Q: The target is an IrrE N-terminal-like domain-containing protein from Eubacteriales: MSKYESLLEEAVQNGIYVLENIDFESKSKGLINGDVIGLSANLKTEAERACTLAEELGHHKLNCGNILNQKDDTNRKQEKKARLWAYKKMITLDKLIDACLNGCQNRYEIAEYLDVTEEFLQDAIDSYRSKFGKTCYKGNYLITFEPALAVHKLVWLQAE

The starting nanobody is: QVQLVESGGGLVQAGGSLRLSCAASGLTSSDYIRAWFRRAPGKEREFVAAIIWRGDFTYYADSVKGRFTISRDHAKNTVSLQMNSLRPEDTAVYYCAAQRVRFGRASLSESSFDYWGQGTRVTVSA

A model of the two together, with the target as the first chain:
Amino acid sequence: MSKYESLLEEAVQNGIYVLENIDFESKSKGLINGDVIGLSANLKTEAERACTLAEELGHHKLNCGNILNQKDDTNRKQEKKARLWAYKKMITLDKLIDACLNGCQNRYEIAEYLDVTEEFLQDAIDSYRSKFGKTCYKGNYLITFEPALAVHKLVWLQAE
Amino acid sequence: QVQLVESGGGLVQAGGSLRLSCAASGLTSSDYIRAWFRRAPGKEREFVAAIIWRGDFTYYADSVKGRFTISRDHAKNTVSLQMNSLRPEDTAVYYCAAQRVRFGRASLSESSFDYWGQGTRVTVSA
Repeated sequence: MSKYESLLEEAVQNGIYVLENIDFESKSKGLINGDVIGLSANLKTEAERACTLAEELGHHKLNCGNILNQKDDTNRKQEKKARLWAYKKMITLDKLIDACLNGCQNRYEIAEYLDVTEEFLQDAIDSYRSKFGKTCYKGNYLITFEPALAVHKLVWLQAE
Repeated sequence: QVQLVESGGGLVQAGGSLRLSCAASGLTSSDYIRAWFRRAPGKEREFVAAIIWRGDFTYYADSVKGRFTISRDHAKNTVSLQMNSLRPEDTAVYYCAAQRVRFGRASLSESSFDYWGQGTRVTVSA
């Protein structure tokens, strides 16, 4: 089951209709209106569709959870929140570690391993760097976000 | 058996209006997309407008946005296309189409529509 198909199943479970191959007037990749998500006809790969669908699902999640809050957050703030939700959904720290341990040597290979676009992967890495700084620890691993994504096993941290 | 029947086509002068109707029989659930397509002489059939039968979602091709309005009458199982500010380039045979939404998934591409009407001709004179 591809990442895109997995997200489609999640959309169904949340009562969401996904319309593919929409020719948007703008250069938008996707939009949401109520319980309908539209995806652009210009999305050419499953990875592009998956990343876009995850972002629109992020918008849906934020709107459904905010009945007492107005939908009057600025467009930029709402977009940022939806992207953050999508990054956490698609690219966990554990998945980054797993990709690196499975022999991925560059951003292209990691993106293919995770079934996401390189742009989405870079944006997610940038988001994690902003949150954690240049490095962070996860279990017995050190993850470095600068100058490039790298993962190192911490042998002496396993003691005691 | 599903049947879609269009009506309301005809000859109209540029700037005028027409209202097309599409009556449906044999559609046994509310989980359909109903749409209008058109074929101008010598061209491929192209998307015009769509409506999700049960929801509030409507969508229009850029060439008709602001001029055409798709609507539904649930009681009559009818979809209508109100066409205002008609232009000679709107001259075409207009087809009503339907696609069952399966597992919350659908597409607005022509090949995704399973049911088609026979078409109604609209001619817009200069």

Where do they meet?

A: Every structure and outcome here is predicted, not measured. With each chain numbered sequentially, the binder's CDR3 pairs backbone to backbone with target strand residues V18 and E20, while CDR2 covers target Y17, L19, I22, N33 and V36.

Q: What does R54M/R105Y do to the binder? R54 grazes target Y17; R105 lies against target L8 and forms a salt bridge with E20.

A: It is predicted to impair binding, and no reliable pose emerges. Losing the salt bridge may contribute. The start remains the working design.

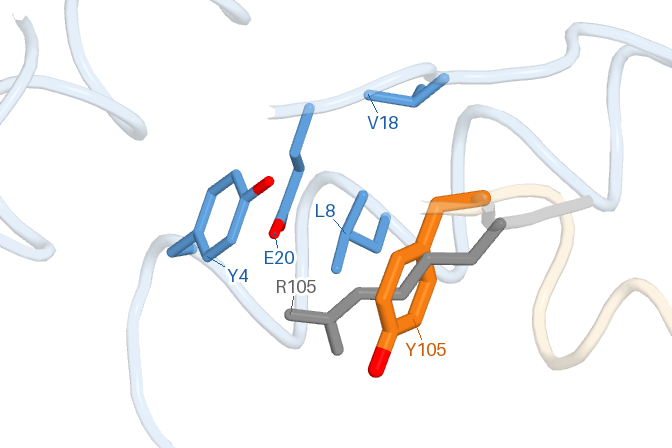
R105Y near target L8 and E20, with the old side chain gray, the new orange and target residues blue. Dashes in these pictures mark polar contacts in a single prediction; the text goes by what most predictions agree on, which may be fewer bonds.

Q: And F103R/A106G? F103 brushes target V12, and A106 makes backbone hydrogen bonds with target V18 and E20.

A: The modelled interface improves, and this mutant becomes the working design. Both positions keep the same contacts, leaving the gain unexplained.

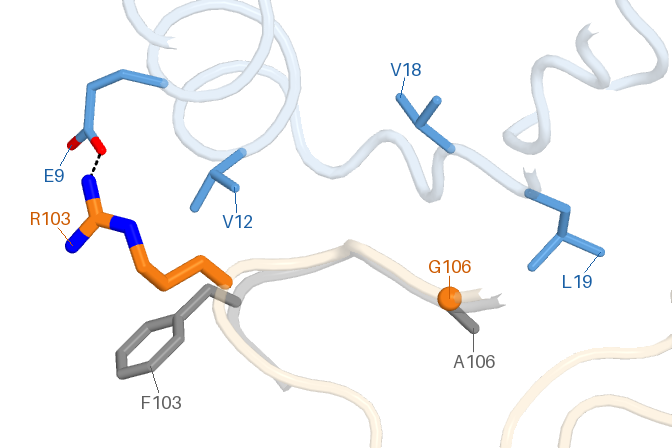
F103R/A106G beside target E9, V12, V18 and L19.

Q: D31 hydrogen-bonds to target Y17, and S109 rests on target N21. What about D31L/S109A?

A: The predicted effect is negative. A109 still meets target N21, but L31 has no stable partner, so the lost hydrogen bond is a plausible cause.

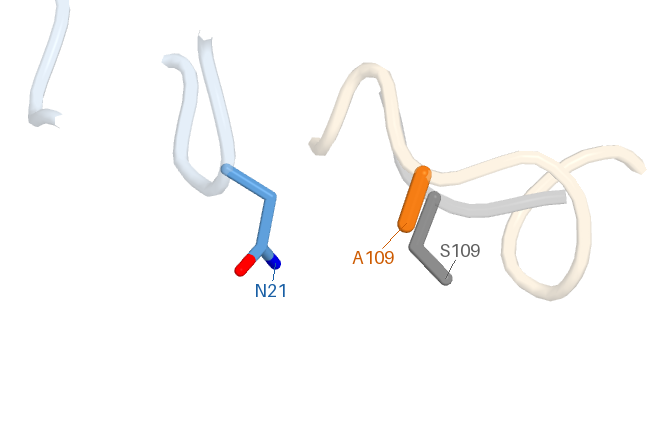
S109A beside target N21.

Q: How does G104I/G106M fare? Both glycines bond to the backbone of target V18, and G106 also to that of E20.

A: The modelled interface deteriorates sharply, with no dependable placement. Added bulk may obstruct the strand pairing, though either substitution could be responsible.

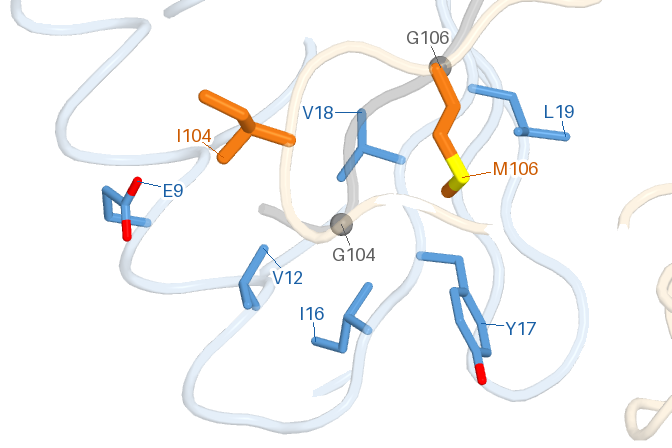
G104I/G106M near target V12, Y17, V18 and L19.

Q: What of R103S/S107T? R103 skims target V12, while S107 touches target E20 and hydrogen-bonds to N21.

A: This mutant is predicted to bind far more weakly, and its pose is uncertain. Threonine's extra methyl might crowd the site, but its effect cannot be separated from the loss of arginine.

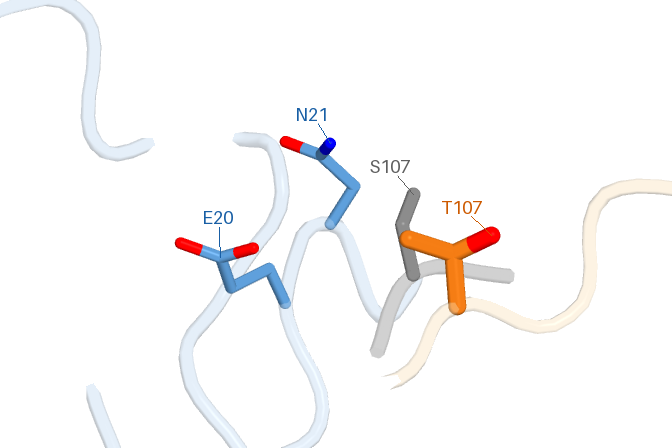
S107T beside target E20 and N21.

Q: D31M/I52V changes the aspartate bonded to target Y17 and an isoleucine covering target Y17, L19 and V36. What happens?

A: Predicted binding weakens, and the new contacts cannot be trusted. Removing a hydrogen-bonding group and trimming a hydrophobic side chain could both cost something.

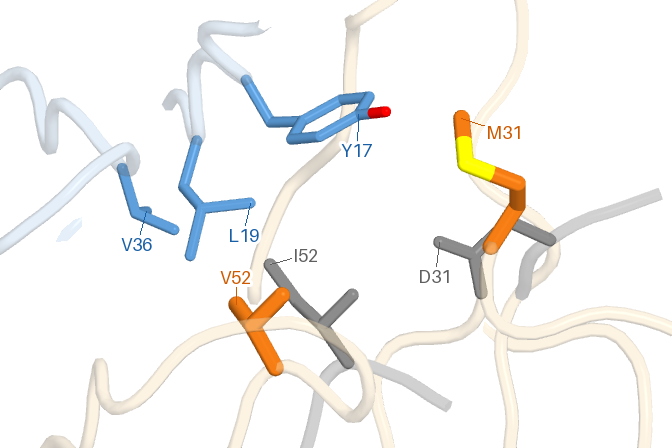
D31M/I52V near target Y17, L19 and V36.

Q: And R54Y/Y59N? R54 has no consistent partner here; Y59 leans on target I22 and hydrogen-bonds to the D23 backbone.

A: The pair is predicted to impair binding, with no clear docking. Asparagine is probably too short to replace the ring's packing, though R54Y may also matter.

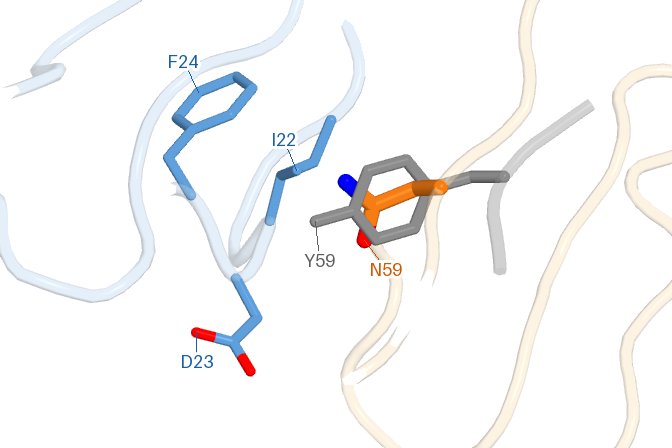
Y59N near target I22, D23 and F24.

Q: What about R103S/G106I, where R103 lightly touches target V12 and G106 pairs with target V18 and E20?

A: The predicted effect is strongly negative, and the binder finds no convincing position. A branched side chain may fit poorly against the target strand, but R103S could share the blame.

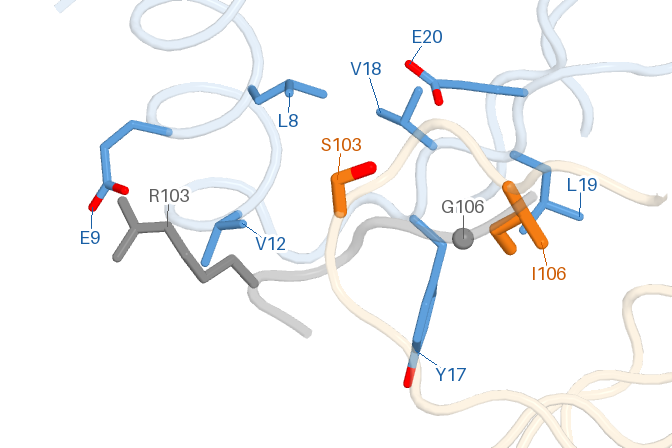
R103S/G106I laid onto the earlier design's pose, near target V12, V18, L19 and E20.

Q: G55 makes no lasting contact, and G106 has those same backbone bonds. How does G55I/A106 restoration, that is G55I/G106A, compare?

A: It is predicted to bind more tightly, and both substitutions carry forward. A106 keeps the backbone bonds, while I55 and R54 settle against target Y17, R54 with a hydrogen bond. Binder F57 leaves target L19, but fuller coverage of the tyrosine plausibly outweighs that.

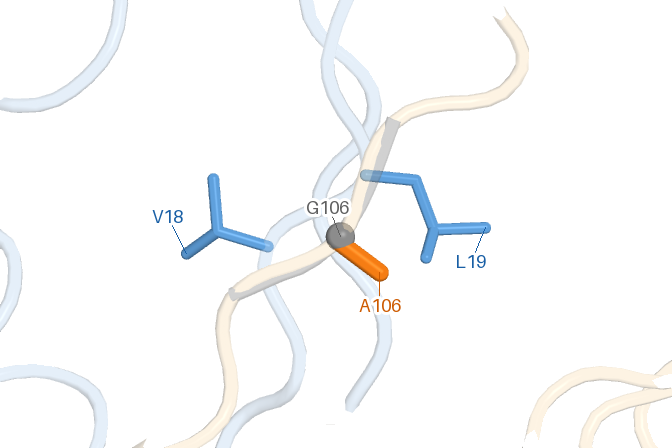
G106A beside target V18 and L19.

Q: And D31I/Y59F? D31 now both touches and hydrogen-bonds to target Y17, and Y59 rests on target I22.

A: The modelled interface deteriorates greatly. F59 reaches target L19, I22 and V36, and I31 still touches Y17, but without the hydrogen bond. Binder R54 also stops packing there. Those losses may outweigh the added hydrophobic contact.

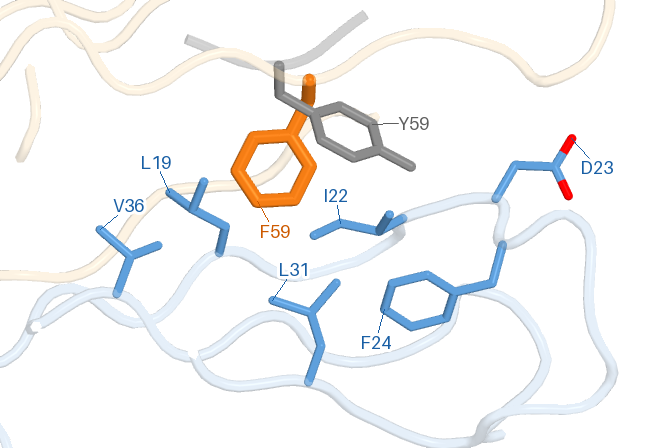
Y59F among target L19, I22, F24 and V36.

Q: T58 has no regular partner, while R103 now forms a salt bridge with target E9. What does T58P/R103G do?

A: Predicted binding is about unchanged, so the working design stays. P58 gains no stable contact, G103 only grazes target L8 and V12, and R54 loses its packing against target Y17. The salt bridge seems dispensable here.

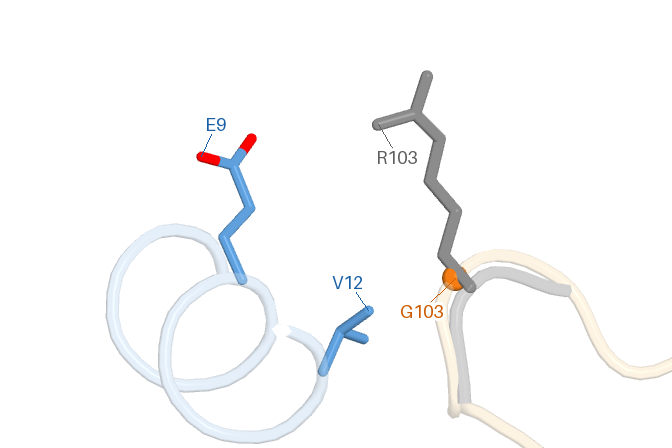
R103G near target E9 and V12.

Q: What about R103G/A106V, changing that same arginine and the alanine paired with target V18 and E20?

A: The predicted effect is negative. V106 keeps the backbone bonds and touches target L19, but binder I52, R105 and S107 lose packing against target L19, L8 and E20, respectively. Since R103G is tolerated alongside T58P, valine's bulk is the likelier cause.

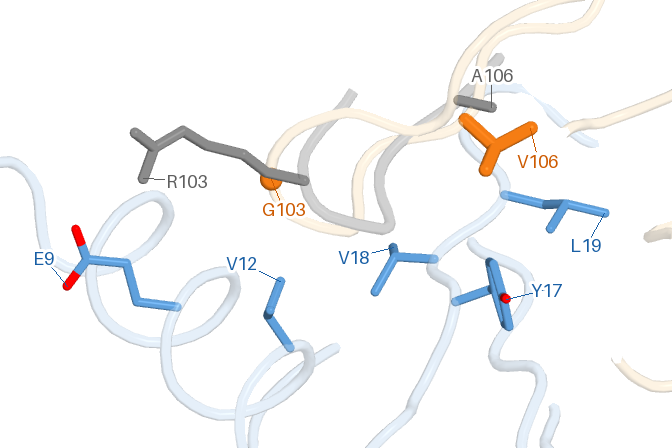
R103G/A106V near target E9, V12, V18 and L19.

Q: V101 sits against target Y17, and G104 bonds to the target V18 backbone. How does V101L/G104L fare?

A: It is predicted to improve binding and becomes the working design. L101 stays on target Y17; L104 keeps its backbone bond and covers target G15, I16 and Y17; R103 settles against target V12. This packing probably compensates as binder D31 loses contact with Y17 and R54 loosens there.

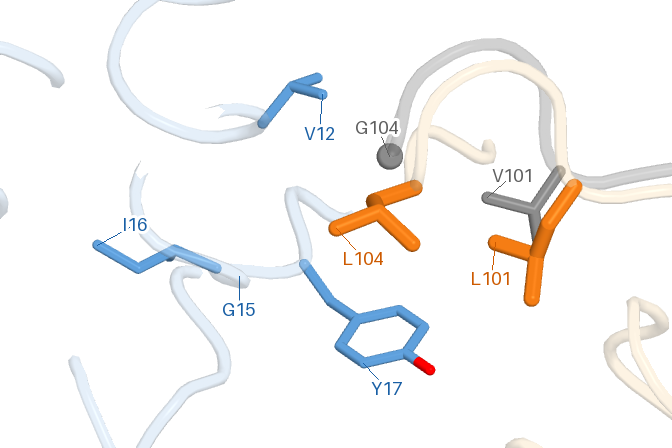
V101L/G104L beside target V12, G15, I16 and Y17.

Q: And Y59N/L104F, replacing the tyrosine on target I22 and the leucine over target G15, I16 and Y17?

A: Much weaker binding is predicted, with no trustworthy pose. Phenylalanine may be too large, but Y59N also appears in an earlier unfavorable mutant, so the cause is unresolved.

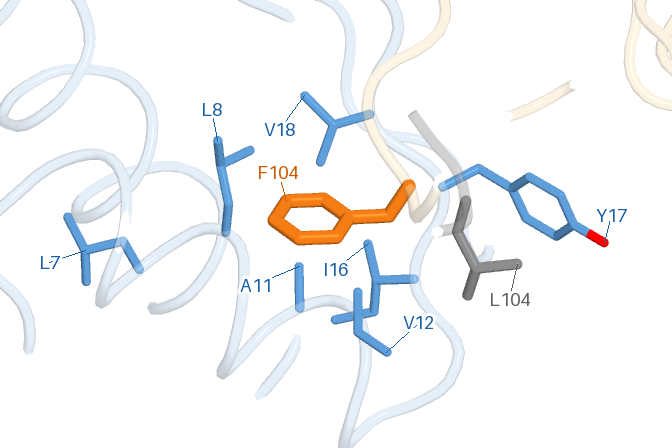
L104F laid onto the earlier design's pose, near target V12, I16, Y17 and V18.

Q: F57 contacts target N33 and V36, while R103 engages target E9 and V12. What about F57L/R103A?

A: The modelled interface deteriorates markedly. L57 retains only target V36, and A103 just brushes target V12, without the salt bridge. Given the earlier tolerance of R103G, losing the aromatic ring may matter more.

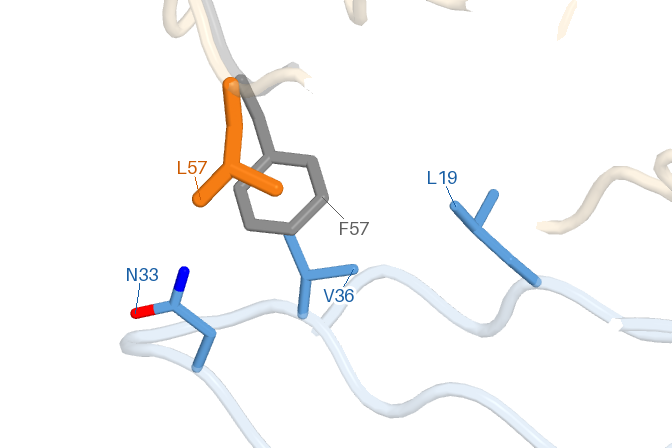
F57L near target L19, N33 and V36.

Q: What does R54S/A106V do? R54 now only skims target Y17, and A106 pairs with target V18 and E20.

A: It is predicted to impair binding severely, leaving the pose undetermined. That fits crowding at binder position 106, although R54S may add to the damage.

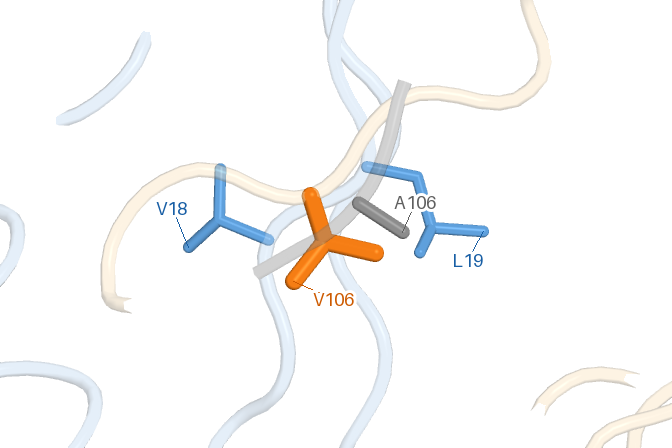
A106V beside target V18 and L19.

Q: And I52Y/A106E? I52 covers target Y17, L19 and V36, and A106 has the same backbone pairing.

A: The predicted effect is strongly negative, and the binder shifts. E106 loses the backbone bonds and merely grazes target L19; Y52 keeps target L19 and V36 but leaves Y17. Binder I55 moves to target N33 and V36, and R54 forms a salt bridge with target D35. The larger residues probably cannot fit the original arrangement.

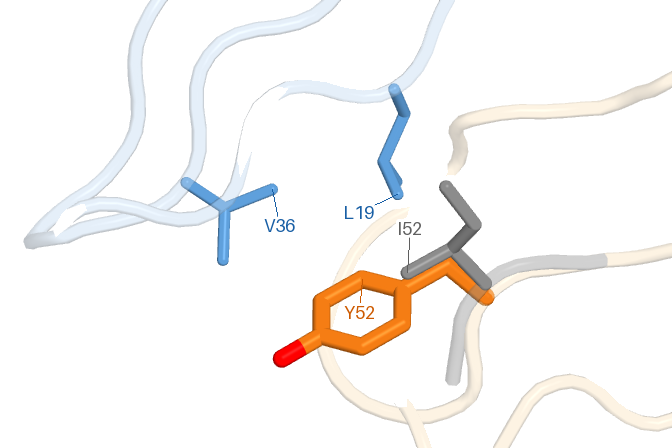
I52Y near target L19 and V36, with the old binder laid onto the new pose.

Q: Which design comes out best overall?

A: The one carrying G55I/V101L/F103R/G104L. It is predicted to bind far more tightly than the start, with moderate confidence in its interface. Its sequence is: QVQLVESGGGLVQAGGSLRLSCAASGLTSSDYIRAWFRRAPGKEREFVAAIIWRIDFTYYADSVKGRFTISRDHAKNTVSLQMNSLRPEDTAVYYCAAQRLRRLRASLSESSFDYWGQGTRVTVSA

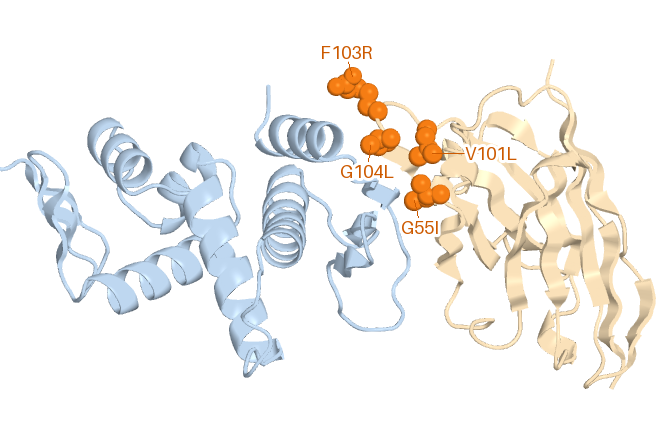
The final complex, with the target pale blue, the binder pale orange and side chains that differ from the start as orange spheres.

Q: So what does this target want from a binder?

A: The predictions favor backbone pairing from binder positions 104, 106 and 108 to target V18 and E20, with a small alanine or glycine at 106. They favor hydrophobic cover around target Y17 from binder I52, I55, L101 and L104, and aromatic F57 and Y59 against target V36 and I22. Binder R105 and S107 supply polar contacts to target E20 and N21.

They disfavor bulk at binder position 106, smaller side chains at 57 or 59, and hydrophobic replacements for D31 where it bonds to target Y17. Because the substitutions come in pairs, each single-position preference remains an inference.